Designing an antibody Fv against a YcxB-like protein

The target was the YcxB-like protein domain-containing protein: MTKINWGKGGSFNHGRVEGTDYRCERYAIGDKDNKEYWYMLADNHLTYLCAKGPFSTVEERDQHIIKEVEKRHESTNHR

The starting Fv, its heavy chain (HC) and light chain (LC) each numbered sequentially, was: VH: DVQLVESGGGLVQPGGSLRLSCTVSGITISNHAMTWVRQAPGKGLEYIGYIILDRAKDYADSVKGRFTISKDTSKNTVYLQMNSLRAEDTAVYYCARGGVLGRYLDLWGQGTLVTVSS VL: DIQMTQSPSTLSASVGDRVTITCQSSQNEDDEIDVSWYQQKPGKAPKLLIYWADTLESGVPSRFSGSGSGTEFTLTISSLQPDDFATYYCAGSYNPYRATFGQGTKLEIK

Predicted complex (target, then binder):
């Protein structure tokens, strides 16, 4: 099961995707009543890969991170 | 080499307007948070606002409604439009780039001085 | 809004000393904060030292370190060098994407 390990105090918005070489950062953009959720994805050398959004919920964004990483991780493993 | 160069600073009267530019070389800025930070003479750093993903903007309460950040990706340039300027807006204005995963500012320009005075 | 409170405001120390600068976020332990540390020398732009509370920026000497979680964060210089005379700032970044700098700590070398 692909899981995002989010940082704690001082690195809260940084995530490591467990069992992979991928990292992410989470964003919540807009006013309290109209938030849009985004993320950025990079490898473990901090090479930028993509930015994705808007998502209407945190759950939708986080699931998209997992699916995007699973897709990329599967491609790497076929080498 | 990545460089950030601010320009457009100068002397302006209270109530006036000024537009600062931050031109970035060596990378495209579409993938980075771009931030304005100011420093009044002899004072600390004050966050002004940022733009990320061409859609996200935030402003410190002290400038909200008066300052606007915009980005022109074709020119690799970020702008700070400053309206209704006050004496307390006198400062060196820095632009800074967020890191790849970025809420830390890993590259700073050298700043441009804005003086608001009669 | 979250406040970042630095202490001390001014610190005098000798070459070779271990120095510690503290930054505290306002009293919300559920704050979604990212912390970074900056060095600024007179007439120069700030320079990033530490990000994600404890990660050293490339090219920064290993005598610098960061630590902390929750609401309290520290910058430590393990053995003070003459080049470390500067003003130091913490910054906290939080949702909805505000950032706040500490008021700064001026480190004076005796």
């Amino acid at each position: 099961m692909t899981k995002i390990n989010w940082g704690k105090g001082g690195s809260f918005n940084h995530g490591r995707v467990e069992g992979t070489d991928y990292r992410c950062e989470r964003y919540a953009i807009g006013d309290k009543d109209n938030k849009e959720y985004w993320y950025m994805l990079a490898d473990n050398h901090l090479t930028y890969l993509c930015a994705k959004g808007p998502f209407s919920t945190v759950e939708e964004r986080d699931q998209h991170i997992i699916k995007e990483v699973e897709k990329r991780h599967e491609s790497t493993n076929h080498r | 080499d990545v460089q950030l160069v601010e320009s457009g600073g100068g002397l302006v009267q209270p109530g006036g307007s000024l537009r600062l530019s931050c031109t970035v070389s060596g990378i495209t800025i579409s993938n980075h948070a771009m931030t304005w930070v100011r420093q009044a003479p002899g004072k600390g750093l004050e966050y002004i606002g940022y733009i990320i993903l061409d859609r996200a903007k935030d402003y410190a309460d002290s400038v909200k409604g008066r300052f606007t950040i915009s980005k022109d990706t074709s020119k690799n340039t970020v702008y700070l439009q400053m309206n209704s300027l006050r004496a307390e807006d006198t400062a060196v204005y820095y632009c800074a780039r967020g890191g790849v995963l970025g809420r830390y500012l890993d590259l700073w320009g050298q700043g441009t001085l804005v003086t608001v005075s009669s | 809004d979250i406040q970042m409170t630095q202490s001390p405001s001014t610190l005098s120390a000798s070459v070779g000393d271990r120095v510690t600068i503290t930054c505290q976020s306002s009293q919300n332990e559920d704050d979604e904060i990212d912390v970074s540390w900056y060095q600024q020398k007179p007439g120069k732009a700030p320079k990033l030292l530490i990000y994600w509370a404890d990660t050293l920026e490339s090219g920064v000497p290993s005598r610098f370190s960061g630590s902390g979680s929750g609401t309290e964060f520290t910058l430590t210089i393990s053995s003070l060098q003459p080049d470390d005379f500067a003003t130091y700032y913490c910054a906290g970044s939080y949702n909805p994407y505000r950032a706040t700098f500490g008021q700064g700590t001026k480190l004076e070398i005796k």

All structures and binding changes were computed from predicted interfaces, not measured.

The first mutant had serine in place of LC Ile33 and leucine in place of LC Trp52, and the modelled interaction got weaker. Ile33 had made a backbone hydrogen bond with target Gly10, while Trp52 lay against target Ser11, His14 and Leu46. The mutant could not be placed reliably, so losing the broad aromatic ring was only a possible cause.

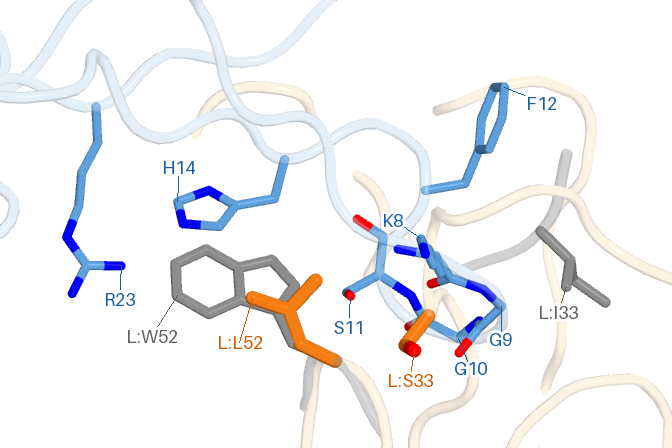
LC Ser33 and Leu52 overlaid on the earlier pose near target Gly10, Ser11 and His14, with old side chains gray, new ones orange and target residues blue. Each close-up shows one of several predicted models, with close polar atoms joined by dashes; only those that persist from model to model count as bonds in the text.

Glutamine in place of HC Gly98, in CDR-H3, gave a far better predicted binder, which became the parent sequence. Neither residue touched the target consistently. Elsewhere, LC Tyr97 gained a hydrogen bond to target Glu25 and LC Pro96 met target Tyr27, while some HC contacts with target Met40 and Glu25 disappeared. The benefit may have been indirect, with glutamine restricting a flexible loop.

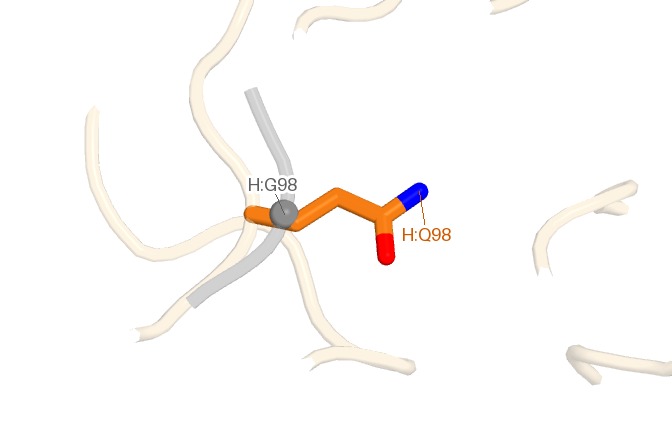
Glutamine in place of HC Gly98, with no target residue near enough to draw.

With leucine in place of HC Lys57 and phenylalanine in place of LC Tyr97, the modelled interaction became much weaker. Lys57 had no lasting target contact, and leucine only grazed target Ile29. Phenylalanine stayed against target Tyr27 but lost tyrosine's hydrogen bond and packing with target Glu25. That loss looked the likelier cause, though the pair could not establish it.

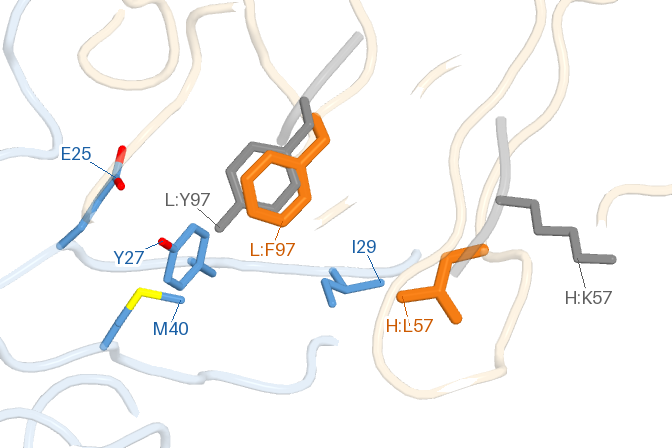
HC Leu57 and LC Phe97 with target Glu25, Tyr27, Ile29 and Met40.

Valine in place of HC Leu101, together with glutamate in place of HC Tyr104, made a poorer predicted binder. Valine kept most of leucine's contacts on the target's strands. Tyr104 had brushed target Leu46, whereas glutamate found no regular partner, and HC Arg103 lost its salt bridge to target Glu25. A new negative charge beside that arginine may have disturbed the pairing.

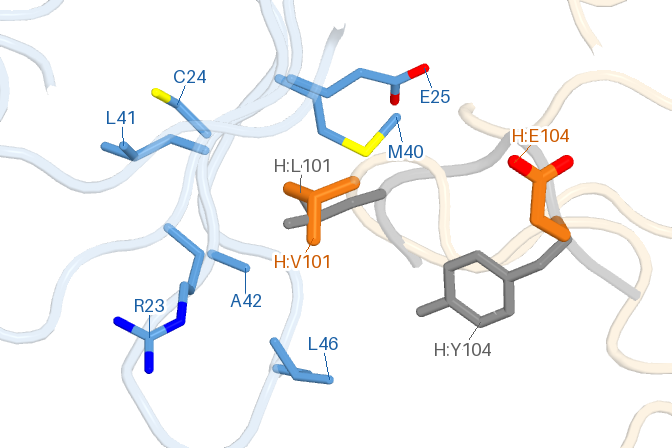
HC Val101 and Glu104 with target Arg23 through Glu25, Met40 through Ala42, and Leu46.

Next came phenylalanine in place of LC Tyr97 alone, and the modelled interaction was much weaker. This CDR-L3 ring again kept target Tyr27 and let go of Glu25, while LC Asp34 ended up near that like-charged glutamate. Removing one hydroxyl was enough for a large penalty, suggesting that its hydrogen bond mattered in this parent sequence.

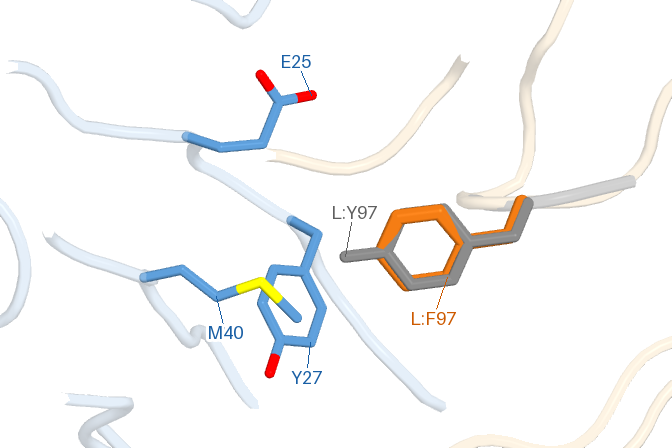
Phenylalanine in place of LC Tyr97, with target Glu25, Tyr27 and Met40.

Leucine in place of both HC Ile52 and LC Val35 strengthened the modelled interaction, and both mutations were carried forward. In CDR-H2, Ile52 had only skimmed target Met40, whereas leucine rested against target Tyr27. LC Leu35 kept valine's backbone hydrogen bond and packing with target Gly10. HC Asn31 and Gly102 also regained hydrogen bonds to target Tyr48 and Glu25, respectively. Leucine's different branching may have suited the Tyr27 ring, but neither mutation was tested alone.

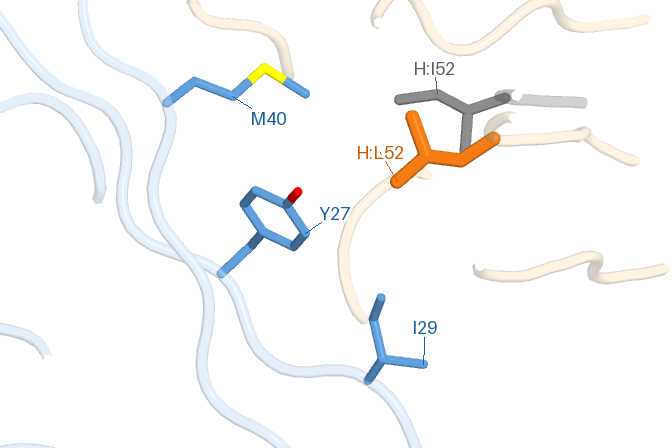
Leucine in place of HC Ile52, with target Tyr27, Ile29 and Met40.

On its own, valine in place of HC Leu101 left predicted binding about the same, and the parent sequence stayed. Both side chains contacted target Arg23, Cys24, Glu25, Met40 and Ala42. Valine exchanged target Leu46 for Leu41, and LC Trp52 picked up Leu46. The patch apparently accepted either aliphatic residue, which pointed to HC Glu104 as the liability in the earlier pair.

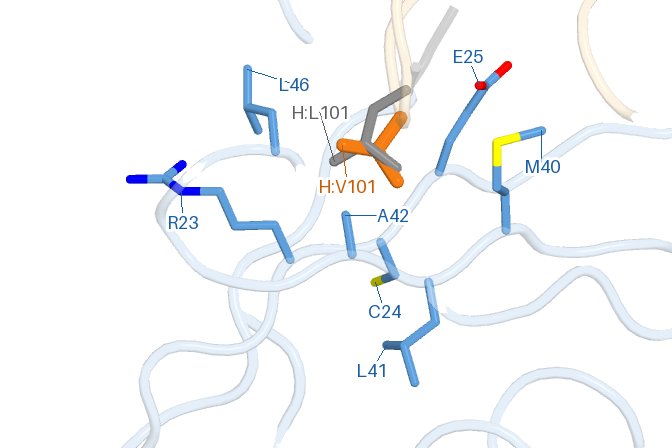
Valine in place of HC Leu101, with target Arg23 through Glu25, Met40 through Ala42, and Leu46.

Another mutant combined methionine in place of HC Tyr50, valine in place of HC Leu101 and isoleucine in place of LC Ala99. It was a far poorer predicted binder. HC position 50 and LC position 99 had no persistent target contact before or after. Valine covered less than leucine had, and HC Arg55 came away from target Tyr27, Ile29 and Trp38. Altered packing within the antibody was conceivable, but the contacts singled out no mutation.

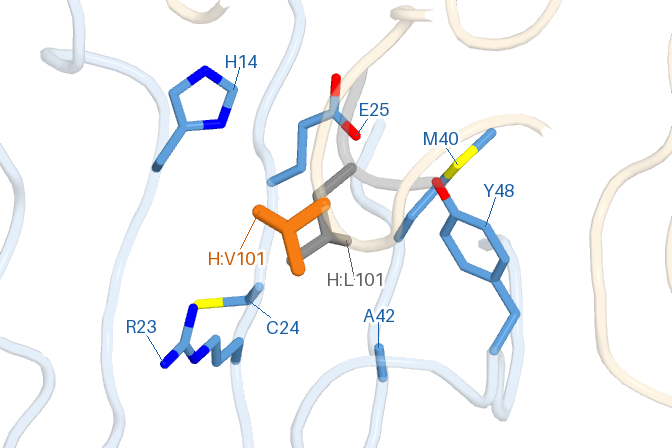
Valine in place of HC Leu101, with target His14, Arg23 through Glu25, Met40, Ala42 and Tyr48.

Valine in place of LC Asp34 sharply weakened the modelled interaction. This CDR-L1 aspartate had nestled against target Gly10 and Ser11 and hydrogen bonded to the backbone of Phe12 and Asn13. Valine simply touched Asn13. Its side chain could form no hydrogen bonds, which probably made it a poor match for the exposed backbone of this target loop.

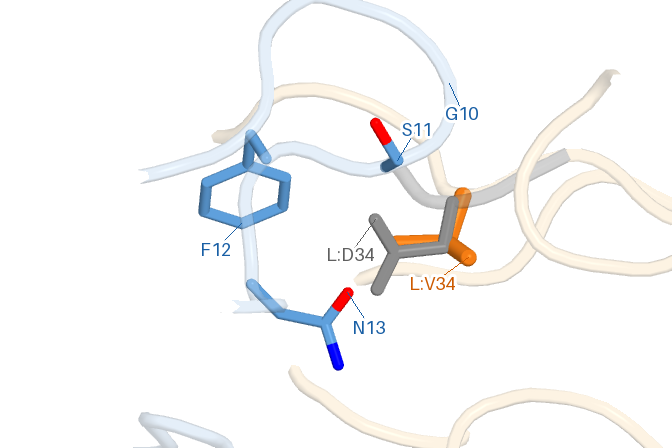
Valine in place of LC Asp34, with target Gly10 through Asn13.

Arginine in place of LC Ile33 produced a much poorer predicted binder. The backbone hydrogen bond with target Gly10 gave way to glancing contacts from Gly9 to Asn13. Since isoleucine had engaged through its main chain, the long, charged replacement may have changed how CDR-L1 presented that backbone.

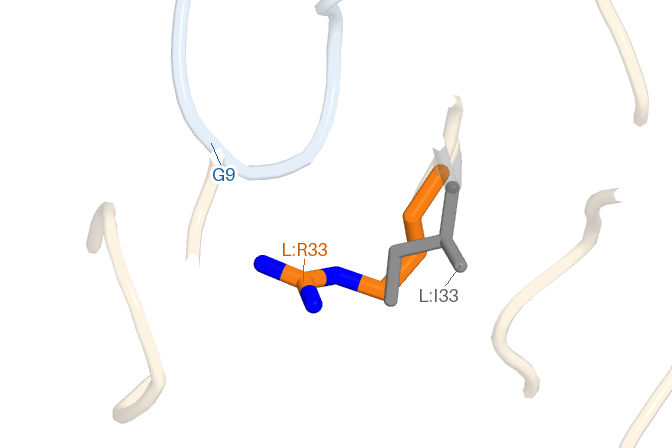
Arginine in place of LC Ile33, beside target Gly9.

With threonine in place of LC Tyr97, the modelled interaction got far weaker. Threonine met target Tyr27 and formed hydrogen bonds with the backbone of target Ala28, but the bond to target Glu25 was gone. HC Asn31 and Arg55 also lost hydrogen bonds. A hydroxyl on so short a side chain apparently could not substitute for one at the tip of a ring.

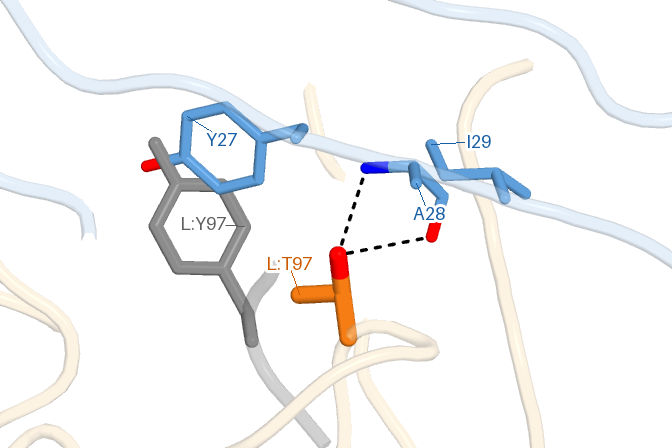
Threonine in place of LC Tyr97, the old binder overlaid on the new pose, with target Tyr27, Ala28 and Ile29.

Lysine in place of HC Gly99, serine in place of HC Leu101 and proline in place of LC Tyr97 together gave a far poorer predicted binder. Lysine reached target Leu46, where glycine had made no regular contact. Serine replaced leucine's broad packing with a backbone hydrogen bond to target His14, and proline touched target Tyr27 instead of Glu25. Either loss could have been costly, and the effects were not separable.

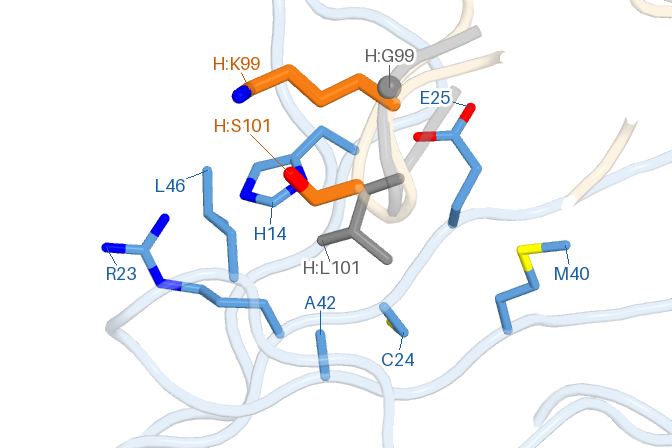
HC Lys99 and Ser101 with target His14, Arg23 through Glu25, Met40, Ala42 and Leu46.

Aspartate in place of HC Tyr104, paired with phenylalanine in place of LC Ala53, weakened the modelled interaction greatly. Aspartate lost tyrosine's faint contact with target Leu46. In CDR-L2, alanine had sat against target Gly10 with a backbone hydrogen bond, whereas phenylalanine met target Phe12 instead. The ring may have been too bulky for that close approach, although an acid at HC position 104 was again a suspect.

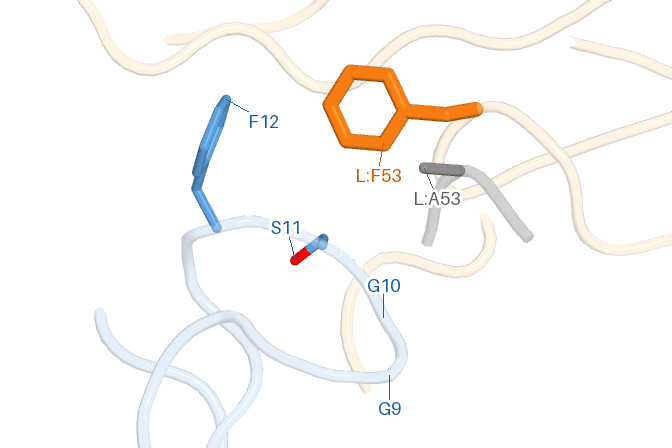
Phenylalanine in place of LC Ala53, with target Gly9 through Phe12.

Then came valine in place of HC Ala33, methionine in place of HC Tyr50 and valine in place of HC Leu101. This mutant was a better predicted binder and became the parent sequence. Val33 and Met50 both settled against target Tyr27, which their predecessors had not held, and Val101 added packing and a backbone hydrogen bond with target His14. HC Leu52 and Leu53 gained target Trp38, though HC Asn31 and Arg55 lost hydrogen bonds.

Met50 and Val101 had fared badly alongside LC Ile99 on the same parent sequence, so the difference lay in adding HC Val33, keeping LC Ala99, or both. A fuller nonpolar surround for target Tyr27 was a plausible explanation.

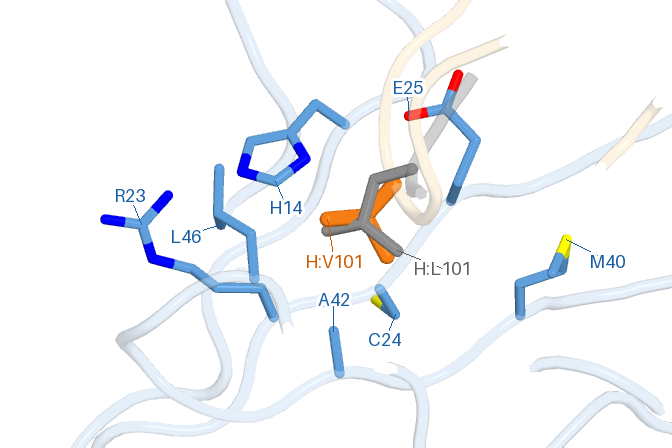
Valine in place of HC Leu101, with target His14, Arg23 through Glu25, Met40, Ala42 and Leu46.

Tyrosine in place of HC Gly102 made the modelled interaction much weaker. Glycine's backbone had hydrogen bonded to target Glu25, while tyrosine only brushed Glu25 and Leu46. HC Met50, Leu52 and Leu53 also lost contacts with the target's aromatic rings. There was probably too little room for a large side chain at this point in CDR-H3.

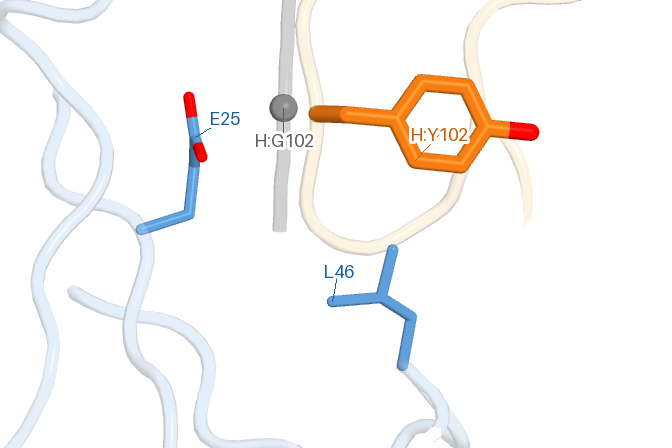
Tyrosine in place of HC Gly102, with target Glu25 and Leu46.

With tyrosine in place of LC Leu35, predicted binding was essentially unchanged, and leucine was retained. Both made the backbone hydrogen bond with target Gly10, and tyrosine added some packing there. Valine had made that bond too, so the position seemed to work mainly through its backbone.

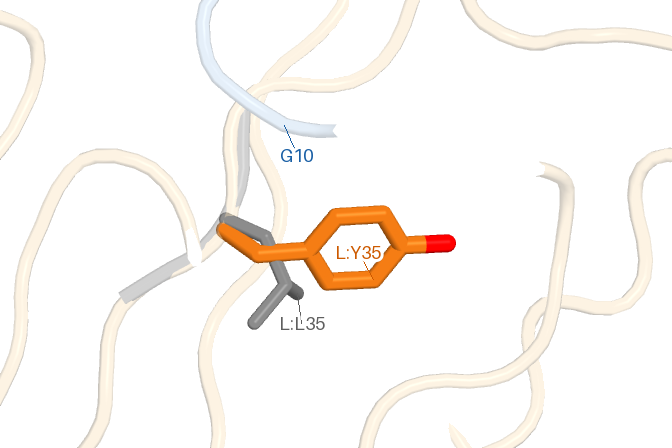
Tyrosine in place of LC Leu35, beside target Gly10.

Methionine in place of HC Asn31, with threonine in place of LC Tyr97, yielded a poorer predicted binder. Methionine lay against target Tyr48 as asparagine had. In this parent sequence, Tyr97 contacted target Tyr27 and the Ala28 backbone rather than Glu25, and threonine kept both and added a hydrogen bond. HC Val101 lost target Leu41 and LC Asn95 lost target Ala28, but these small shifts did not clearly explain the result.

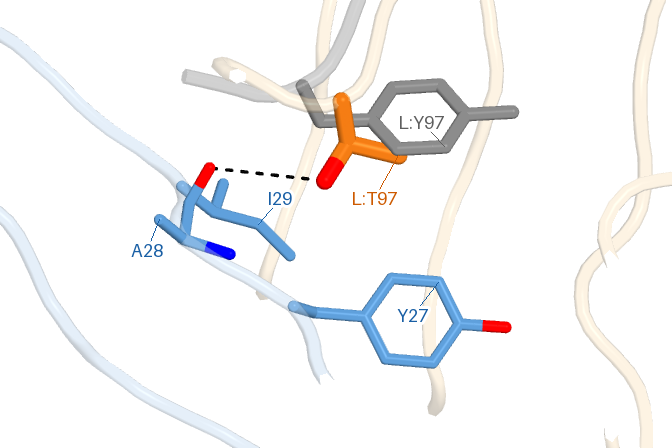
Threonine in place of LC Tyr97, with target Tyr27, Ala28 and Ile29.

The best design overall carried HC Val33, Met50, Leu52, Gln98 and Val101, together with LC Leu35. It was a far better predicted binder than the starting Fv, with a confidently modelled interface in which Gln98 now hydrogen bonded to target Tyr27.

Its sequence was: VH: DVQLVESGGGLVQPGGSLRLSCTVSGITISNHVMTWVRQAPGKGLEYIGMILLDRAKDYADSVKGRFTISKDTSKNTVYLQMNSLRAEDTAVYYCARQGVVGRYLDLWGQGTLVTVSS VL: DIQMTQSPSTLSASVGDRVTITCQSSQNEDDEIDLSWYQQKPGKAPKLLIYWADTLESGVPSRFSGSGSGTEFTLTISSLQPDDFATYYCAGSYNPYRATFGQGTKLEIK

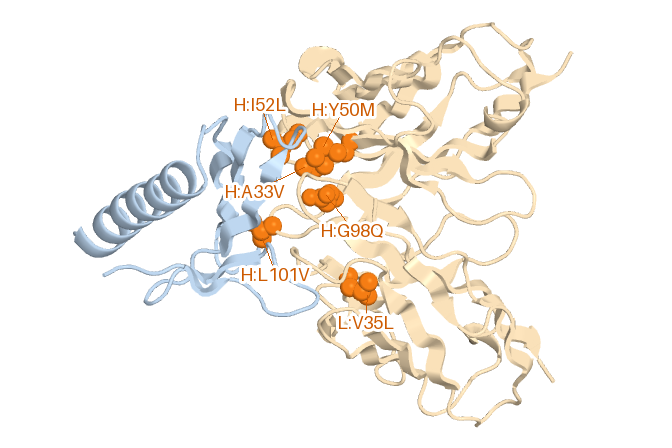
The whole final complex, target pale blue and binder pale orange, with side chains that differ from the start as orange spheres.

What, then, did this target want from a binder? Around target Tyr27 and Trp38, the predictions favored nonpolar side chains at HC positions 33, 50, 52 and 53, as a group, supported by glutamine at HC 98. On the strands around target Glu25, they favored leucine or valine at HC 101, glycine at HC 102 and an intact salt bridge from HC Arg103. Tyrosine remained the preferred residue at LC 97, where every mutant that replaced it was a poorer predicted binder.

Along the target loop from Gly9 to Asn13, the predictions favored close backbone pairing, with isoleucine at LC 33, a hydrogen-bonding aspartate at LC 34 and some freedom at LC 35. They argued against arginine at LC 33, valine at LC 34 and a bulky ring at HC 102. Less certainly, because the mutations came in combinations, they favored keeping LC Trp52 and the small alanines at LC 53 and 99, and avoiding serine at HC 101 or an acid at HC 104.